# Designing a minibinder against a Dietzia DUF1727 protein

The target is a DUF1727 domain-containing protein from an unclassified Dietzia, possibly a single domain of it: MGADPAAAVRAVEVVDDVAGRYSTVDVDGRAAHLLLAKNPAGWQEALGMIDASADGLVIAVNGQVADGVDLSWLWDVRFESFEGVSVYASGERAADLSVRLSYAGVEHKLEPDPLSAIRRCPPGRVEVLANYTAFRDLGRAIAARKEQQP

The starting binder has 93 residues: SEEARILKEAVRNSFRDLARSLERKKRAGLLSAAVHEESVRQLRFLLREFKAAAGSNTEEIREFFRRMLAGLPVFNPAYGREARRELEEVYNA

In silico complex, binder last:
């Protein structure tokens, strides 16, 4: 008994929408998949889930009190290069992140505003990996943008 | 300039953050005491060079930023092939 391929695709899409730590949103032709990571193990897991066929990757890091102001954890995460993927270092602490990525030999560009970083990626699929307040602030910026559209 | 200020602060934070990480790796047995000592010495040397360059224009700060990152123990032959290998295994692929 062959399963209906269209039903299987729809079921996968529903599961993605239900995933509480994941958000999918369109930004000027970029299907942005927002992932929240809280600790080094979570960051390592999320990085391992990045689809190699993605058109862009935005890594957004803030250092507010709720995130923990100490960014030494960046050095407890192993970062690898993503061939063919436009990588942006973003968030309030984008420069600190850029230091870590540069040390790992990961080609990237610096764009502190995560929404701007998404829009600078090629149209297509954009993976967005953020710590707590960066994830929260980006979500608010996207919502505010949608409210301003008639 | 605001960009220069942000980059200078990121450099200072990174020296502190990496030193903290190096200490954790040594205490966890993932980094030998000799490599840890060499790495800390190299970071202190780079910080002194950075402080001497402080007040330079934005492009010089950017270039130091790039050189510092590329020149940490992984890329500095003066500190030996073995130290570079250990640090590559700990921090890179």
């Amino acid at each position: 008994m062959g399963a209906d391929p269209a039903a299987a695709v729809r079921a996968v899409e529903v599961v993605d929408d239900v995933a509480g730590r994941y958000s999918t949103v369109d930004v000027d032709g970029r299907a942005a998949h927002l992932l929240l990571a809280k600790n080094p193990a979570g960051w390592q897991e999320a990085l391992g889930m990045i689809d190699a066929s993605a058109d862009g990757l935005v890594i957004a890091v803030n250092g507010q009190v709720a995130d923990g102001v100490d960014l030494s954890w960046l050095w407890d995460v192993r970062f690898e290069s993503f061939e063919g993927v436009s990588v942006y270092a973003s968030g309030e602490r984008a420069a600190d992140l850029s230091v870590r990525l540069s040390y790992a030999g990961v080609e990237h560009k610096l764009e502190p505003d995560p929404l701007s970083a998404i829009r600078r990626c090629p149209p297509g699929r954009v993976e967005v990996l953020a710590n707590y307040t960066a994830f929260r602030d980006l979500g608010r910026a996207i919502a505010a943008r949608k409210e301003q559209q008639p | 300039s605001e960009e220069a200020r942000i980059l200078k602060e990121a450099v200072r934070n990174s020296f502190r953050d990496l030193a903290r990480s190096l200490e954790r790796k040594k205490r966890a047995g993932l980094l030998s005491a000799a490599v840890h000592e060499e790495s800390v010495r190299q970071l202190r040397f780079l910080l002194r060079e950075f402080k001497a360059a402080a007040g330079s224009n934005t492009e010089e700060i950017r270039e130091f930023f790039r050189r510092m990152l590329a020149g940490l123990p992984v890329f500095n032959p003066a500190y030996g092939r073995e130290a570079r290998r250990e640090l590559e295994e700990v921090y890179n692929a």

The target site combines an acidic patch (Asp70, Asp76, Asp96), a hydrophobic surface (Trp75, Val99, Tyr103) and arginines 78, 93 and 100. The binder meets it with its first, third and fourth helices and nearby loops. All structures and outcomes here are computed predictions, and real binding may differ.

## Glutamate in place of Leu18, isoleucine in place of Phe75

Binder Leu18 rests against target Trp75, while binder Phe75 grazes target Tyr103. What follows when both change?

Predicted affinity decreases sharply, and no reliable pose emerges. Putting a charge against the tryptophan ring is the likelier cause, though the two mutations are not separated.

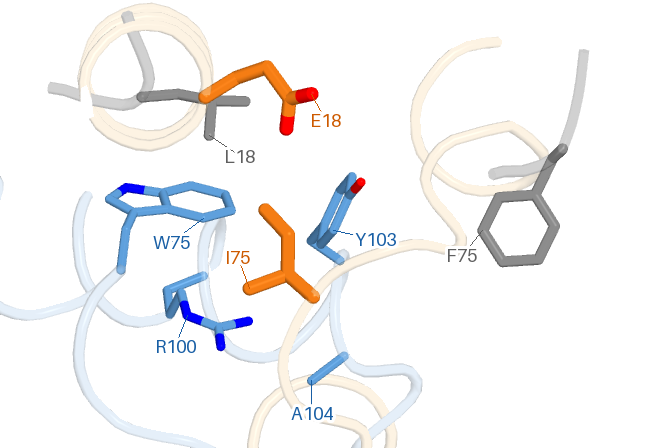
Glutamate in place of Leu18 and isoleucine in place of Phe75, overlaid on the earlier pose near target Trp75 and Tyr103, with old side chains gray, new ones orange and target residues blue. Each close-up shows one of several predicted models, with close polar atoms joined by dashes; the description keeps to bonds found in a majority of the models.

## Arginine in place of Ser21, proline in place of Val74

Binder Ser21 lies against target Trp75, and binder Val74 against target Tyr103. How does this variant fare?

The modelled interface deteriorates badly. Arg21 gains a salt bridge to target Asp76 and a hydrogen bond to the Trp75 backbone, but binder Arg20, Arg24 and Lys25 each lose a contact, and Pro74 hardly reaches the tyrosine. The long arginine may displace its neighbors.

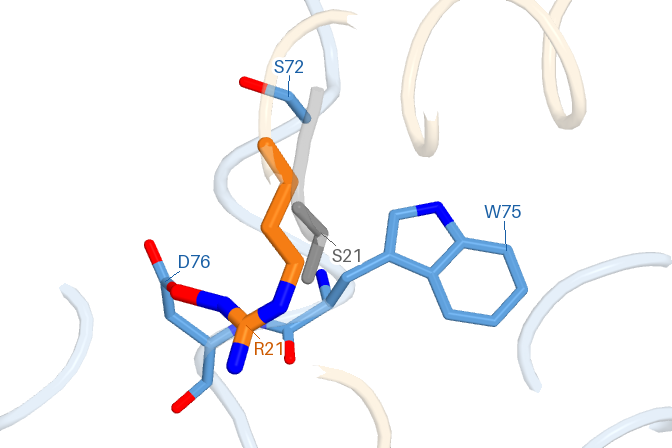
Arginine in place of Ser21, beside target Ser72, Trp75 and Asp76.

## Glutamine in place of Asn13, phenylalanine in place of Leu69

Binder Asn13 hydrogen-bonds to target Asp96, and binder Leu69 contacts target Val99 and Ser102. What do larger side chains do here?

Predicted affinity holds about level, so the running best stays. Gln13 loses the hydrogen bond, and Phe69 leans on target Tyr103 instead. Both positions seem tolerant, unless the effects cancel.

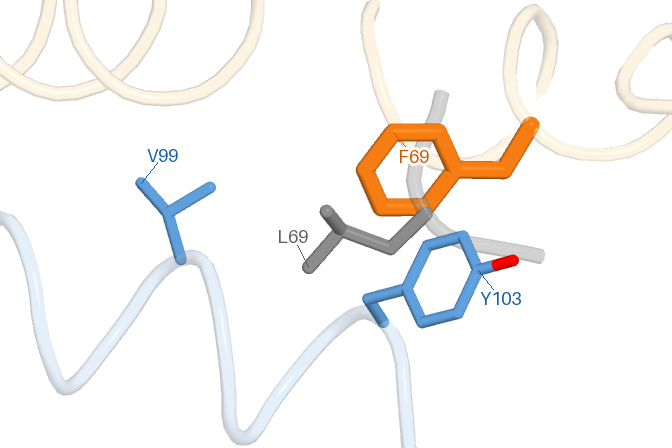
Phenylalanine in place of Leu69, with target Val99 and Tyr103.

## Asparagine in place of Arg24, aspartate in place of Asn92

Binder Arg24 hydrogen-bonds to target Ser72 and forms a salt bridge with Asp76. Binder Asn92 makes a backbone hydrogen bond to target Arg78. What is the effect of replacing them?

The result is a large predicted loss. Both new residues only brush their partners, and binder Tyr91 loses its backbone bond to target Arg100. Asparagine probably lacks the reach and charge that position 24 needs.

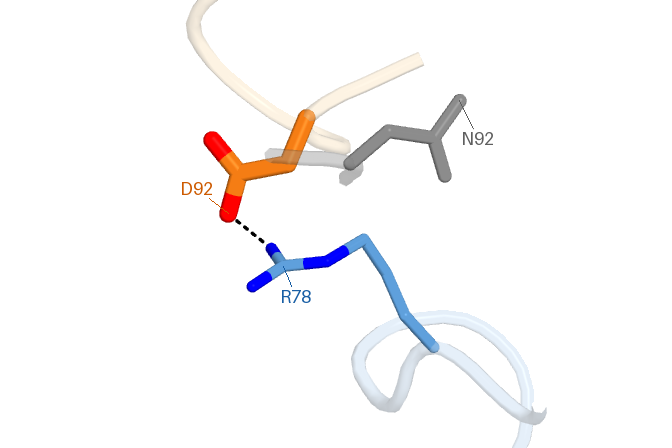
Aspartate in place of Asn92, near target Arg78.

## Glutamate in place of both Ala10 and Ser21

Binder Ala10 nestles against target Ala95 and Asp96, and binder Ser21 against target Trp75. How are two glutamates received?

The pair is predicted to destabilize the complex severely, leaving no dependable pose. Each brings bulk and negative charge close to a target aspartate, so either could be responsible.

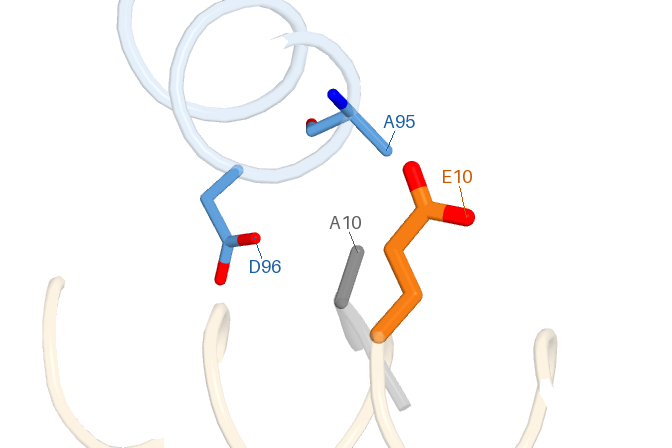
Glutamate in place of Ala10, overlaid on the earlier pose by target Ala95 and Asp96.

## Leucine in place of Ala10, glutamate in place of Asp17

Binder Ala10 adjoins target Ala95 and Asp96. Binder Asp17 touches target Leu71 and Ser72, close to the like charges of Asp70 and Asp96. What happens when both grow?

Predicted affinity decreases steeply, and the binder's placement becomes uncertain. Leucine may be too large for position 10, while Glu17 keeps a negative charge in acidic surroundings.

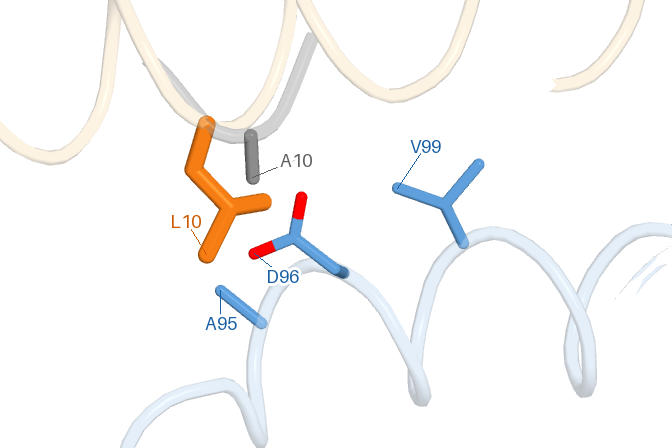
Leucine in place of Ala10, overlaid on the earlier pose near target Ala95, Asp96 and Val99.

## Histidine in place of Phe65, tryptophan in place of Leu69

Binder Phe65 and Leu69 both contact target Val99, and Leu69 also meets Ser102. Do different rings make a difference?

The modelled interface is about as good as before, and the running best stands. His65 keeps the valine contact, while Trp69 touches target Trp75 and Val99. This area apparently has room for varied rings.

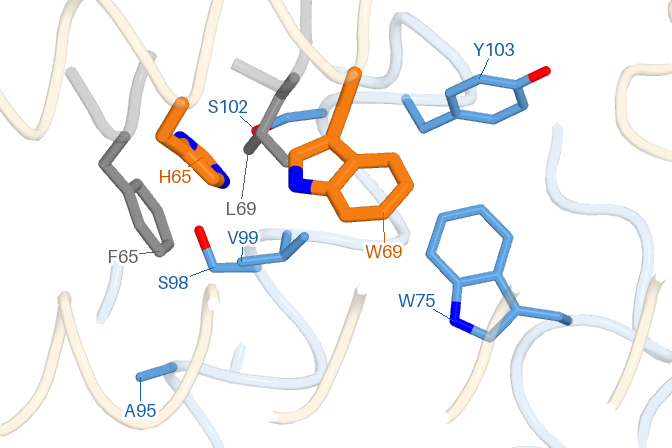
Histidine in place of Phe65 and tryptophan in place of Leu69, around target Trp75, Val99 and Tyr103.

## Histidine in place of Ala10, tryptophan in place of Val90

Binder Ala10 sits on target Ala95 and Asp96, and binder Val90 bonds through a backbone contact to target Arg78. What do rings bring at these sites?

They bring a heavy predicted loss, with no trustworthy pose. Crowding at position 10 would fit, although the tryptophan could also interfere.

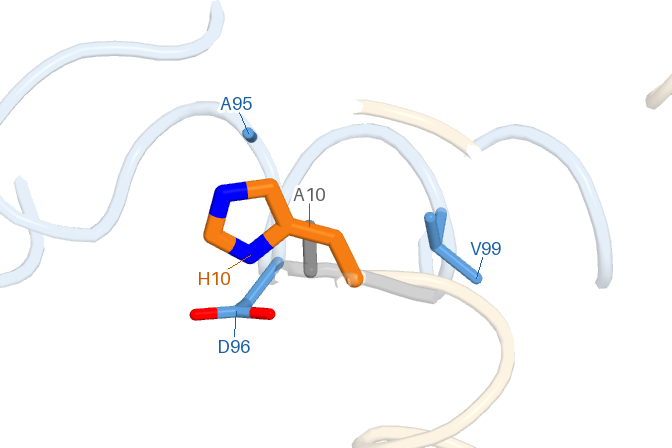
Histidine in place of Ala10, with target Ala95, Asp96 and Val99.

## Lysine in place of Ala10, alanine in place of Leu87

Binder Ala10 borders target Asp96, and binder Leu87 only skims target Tyr103. How does a positive charge near the aspartate fare alongside a shorter residue 87?

The modelled interface deteriorates drastically, and no pose is well defined. Lysine complements the aspartate in charge, which suggests that size matters more here, though losing Leu87 may contribute.

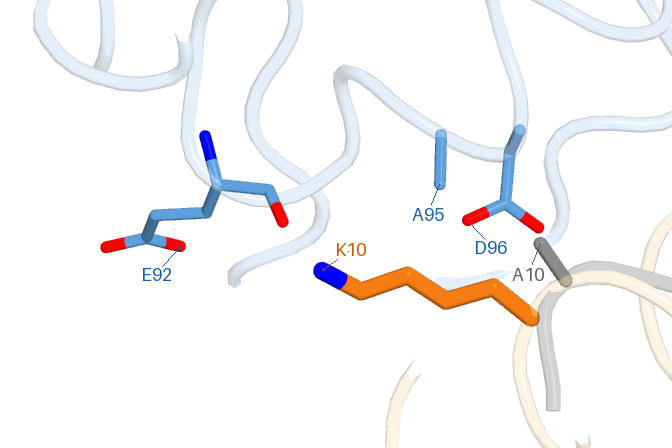
Lysine in place of Ala10, overlaid on the earlier pose beside target Glu92, Ala95 and Asp96.

## Aspartate in place of Ser14, phenylalanine in place of Leu87

Binder Ser14 contacts target Val99, and binder Leu87 lightly touches target Tyr103. Which way does this variant go?

Predicted affinity decreases greatly. Asp14 reaches target Trp75 and the Arg100 backbone, but sits near the like charge of Asp96. Phe87 makes no lasting contact, and binder Glu89 and Tyr91 lose backbone bonds. Repulsion plausibly outweighs the added contacts.

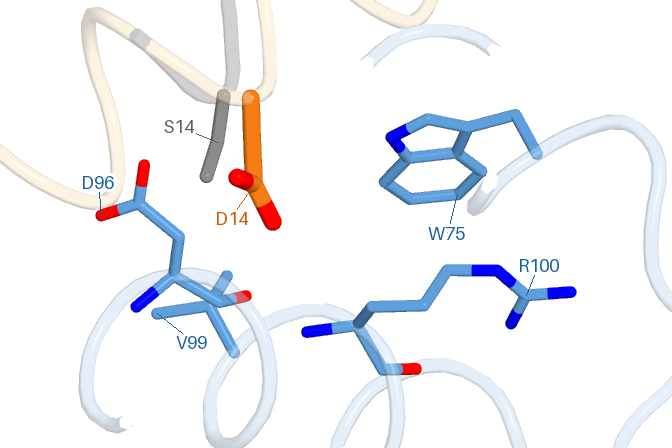
Aspartate in place of Ser14, among target Trp75, Asp96, Val99 and Arg100.

## Methionine in place of Ala10, glutamate in place of Arg24

Binder Ala10 meets target Ala95 and Asp96, while binder Arg24 holds target Ser72 and Asp76. What comes of a flexible side chain and a reversed charge?

These mutations are predicted to destabilize the complex strongly. The binder adopts a different pose, with Met10 against target Leu71, Ser72 and Asp96, and Glu24 without a steady partner. Crowding and the lost salt bridge probably both matter.

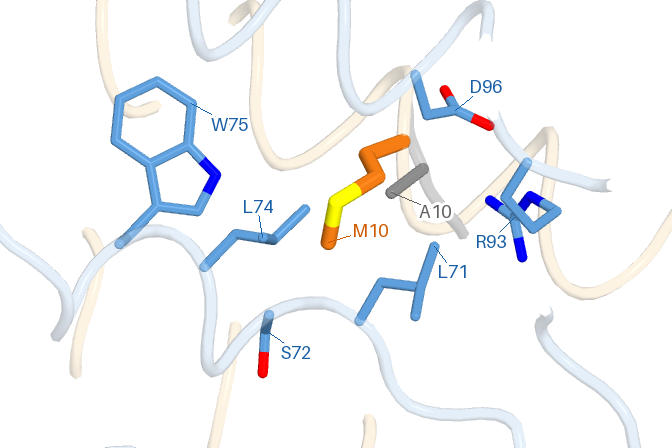
Methionine in place of Ala10, with the old binder overlaid on the new pose near target Leu71, Ser72, Arg93 and Asp96.

## Glycine in place of Asp17, leucine in place of Arg62

Binder Asp17 touches target Leu71 and Ser72 near Asp70 and Asp96, while binder Arg62 has no steady partner. What does removing both charges do?

The modelled interface improves, and this variant becomes the running best. Gly17 and Leu62 touch the target only lightly, the leucine at Val99 and Ser102. Binder Ser14 shifts from target Val99 to Trp75, and binder Ser21 gains a hydrogen bond to the Trp75 backbone. Relief of repulsion may let the first helix settle, but the leucine could share the credit.

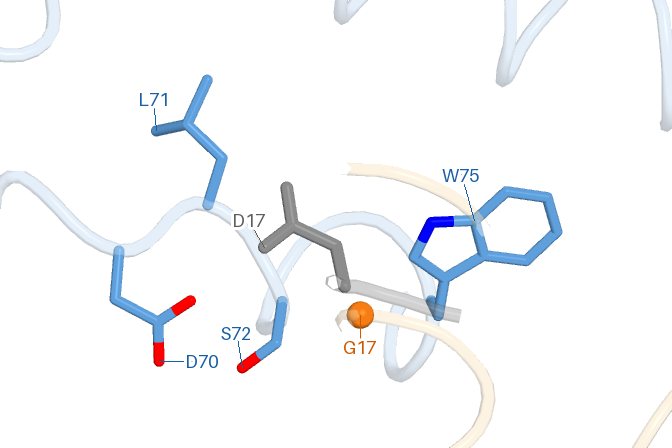
Glycine in place of Asp17, near target Asp70, Leu71, Ser72 and Trp75.

## Leucine in place of Phe75, alanine in place of Glu88

Neither binder Phe75 nor Glu88 steadily contacts the target in the running best. Does changing them matter?

There is no clear predicted gain or loss, and the mutations are not kept. The new residues also stay off the target. This tolerance at position 75 hints that Glu18 drives the first variant's predicted loss.

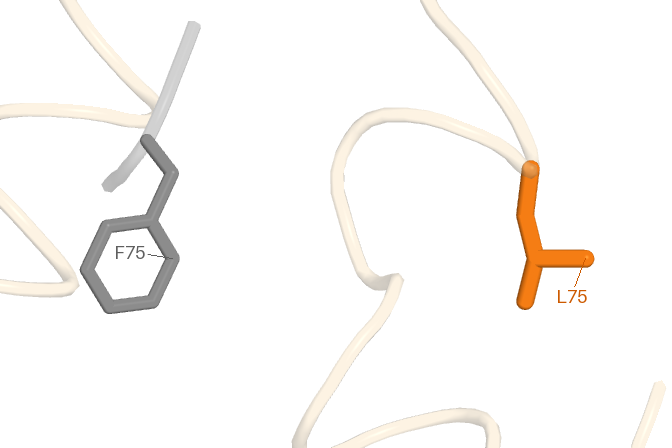
Leucine in place of Phe75, with no target residue close enough to draw.

## Glutamate in place of Arg48, serine in place of Met68

Binder Arg48, in the second helix, and Met68, in the third, both lack stable target contacts. What follows from replacing them?

Predicted affinity increases, and both mutations join the running best. Neither new residue engages the target, yet binder Phe65 now reaches target Tyr103 and binder Leu69 reaches target Trp75, while binder Arg20 leaves target Ser72. A small repositioning of the third helix is possible, but the contacts do not reveal which mutation helps.

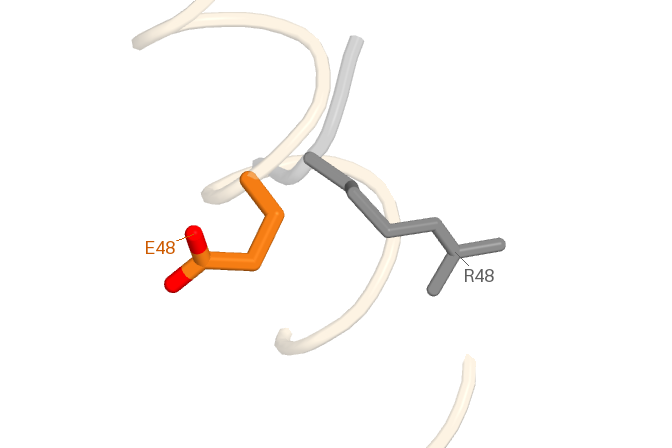
Glutamate in place of Arg48, with no target residue near enough to show.

## Aspartate in place of Gly17, arginine in place of Leu62

Binder Gly17 grazes target Ser72 and Trp75, and binder Leu62 now rests on target Val99 and Ser102. How do the starting residues fare in this setting?

Restoring them causes a large predicted loss. Asp17 again faces target Asp70 and Asp96, and Arg62 finds no partner. Binder Val11 loses target Val99, while binder Ser14 and Leu69 lose target Trp75. This supports the value of Gly17 and Leu62 as a pair, without separating them.

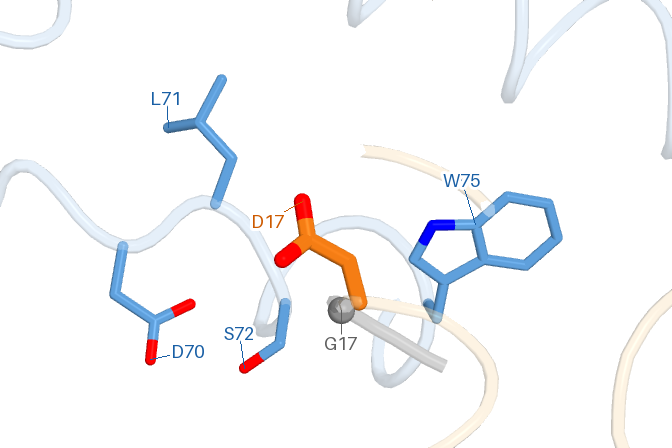
Aspartate in place of Gly17, by target Asp70, Leu71, Ser72 and Trp75.

## Arginine in place of both Asn13 and Glu89

Binder Asn13 hydrogen-bonds to target Asp96, and binder Glu89 has a backbone hydrogen bond with target Arg78. What do two positive charges contribute?

Predicted affinity is essentially unchanged, so the running best remains. Arg13 forms a salt bridge with target Asp96 but approaches Arg93, and Arg89 keeps the backbone bond while lying near target Arg78's charge. Attraction and repulsion may cancel.

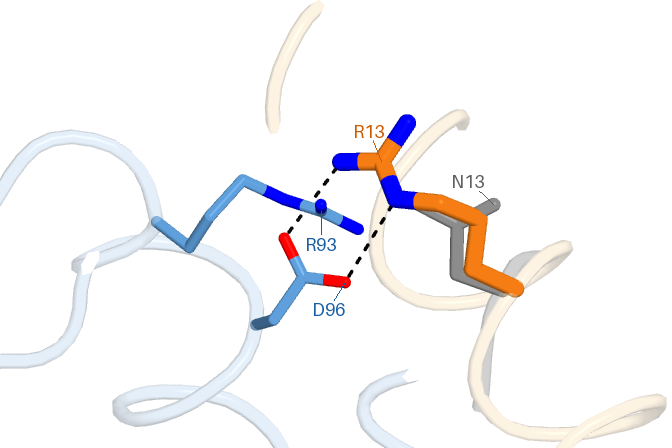
Arginine in place of Asn13, with target Arg93 and Asp96.

## The best design and what the target wants

The best design carries Gly17, Glu48, Leu62 and Ser68, a large predicted gain over the start, with a confidently modelled interface: SEEARILKEAVRNSFRGLARSLERKKRAGLLSAAVHEESVRQLRFLLEEFKAAAGSNTEEILEFFRRSLAGLPVFNPAYGREARRELEEVYNA

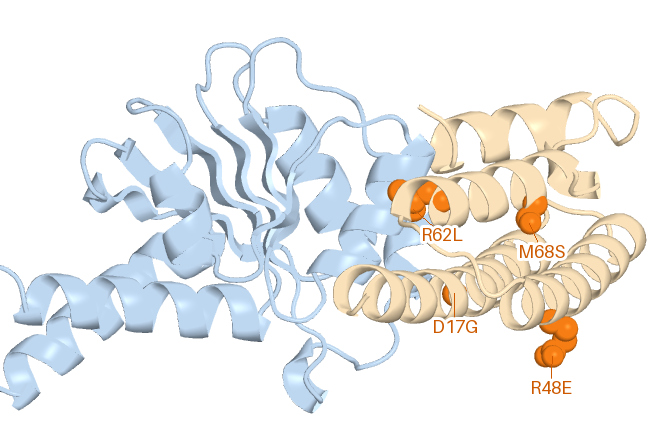
The whole final complex, with the target pale blue, the binder pale orange and side chains that differ from the start as orange spheres.

The predictions favor enclosing target Trp75, Val99 and Tyr103 with hydrophobic side chains, here binder Val11, Leu18, Leu62, Phe65, Leu69 and Tyr91. They also favor small residues at binder positions 10, 14, 17 and 21, where the first helix approaches the target closely. Long, positive side chains at binder positions 20, 24 and 25 pair with target Asp70 and Asp76, while binder residues 89 and 90 add backbone bonds to target Arg78 and Arg100. Binder positions 13, 65 and 69 appear to allow some variety.

The predictions argue against enlarging binder Ala10 or Ser21, replacing Arg24, or placing acidic residues along the first helix's contact face. Because the mutations all come in pairs, these preferences at single positions remain inferences.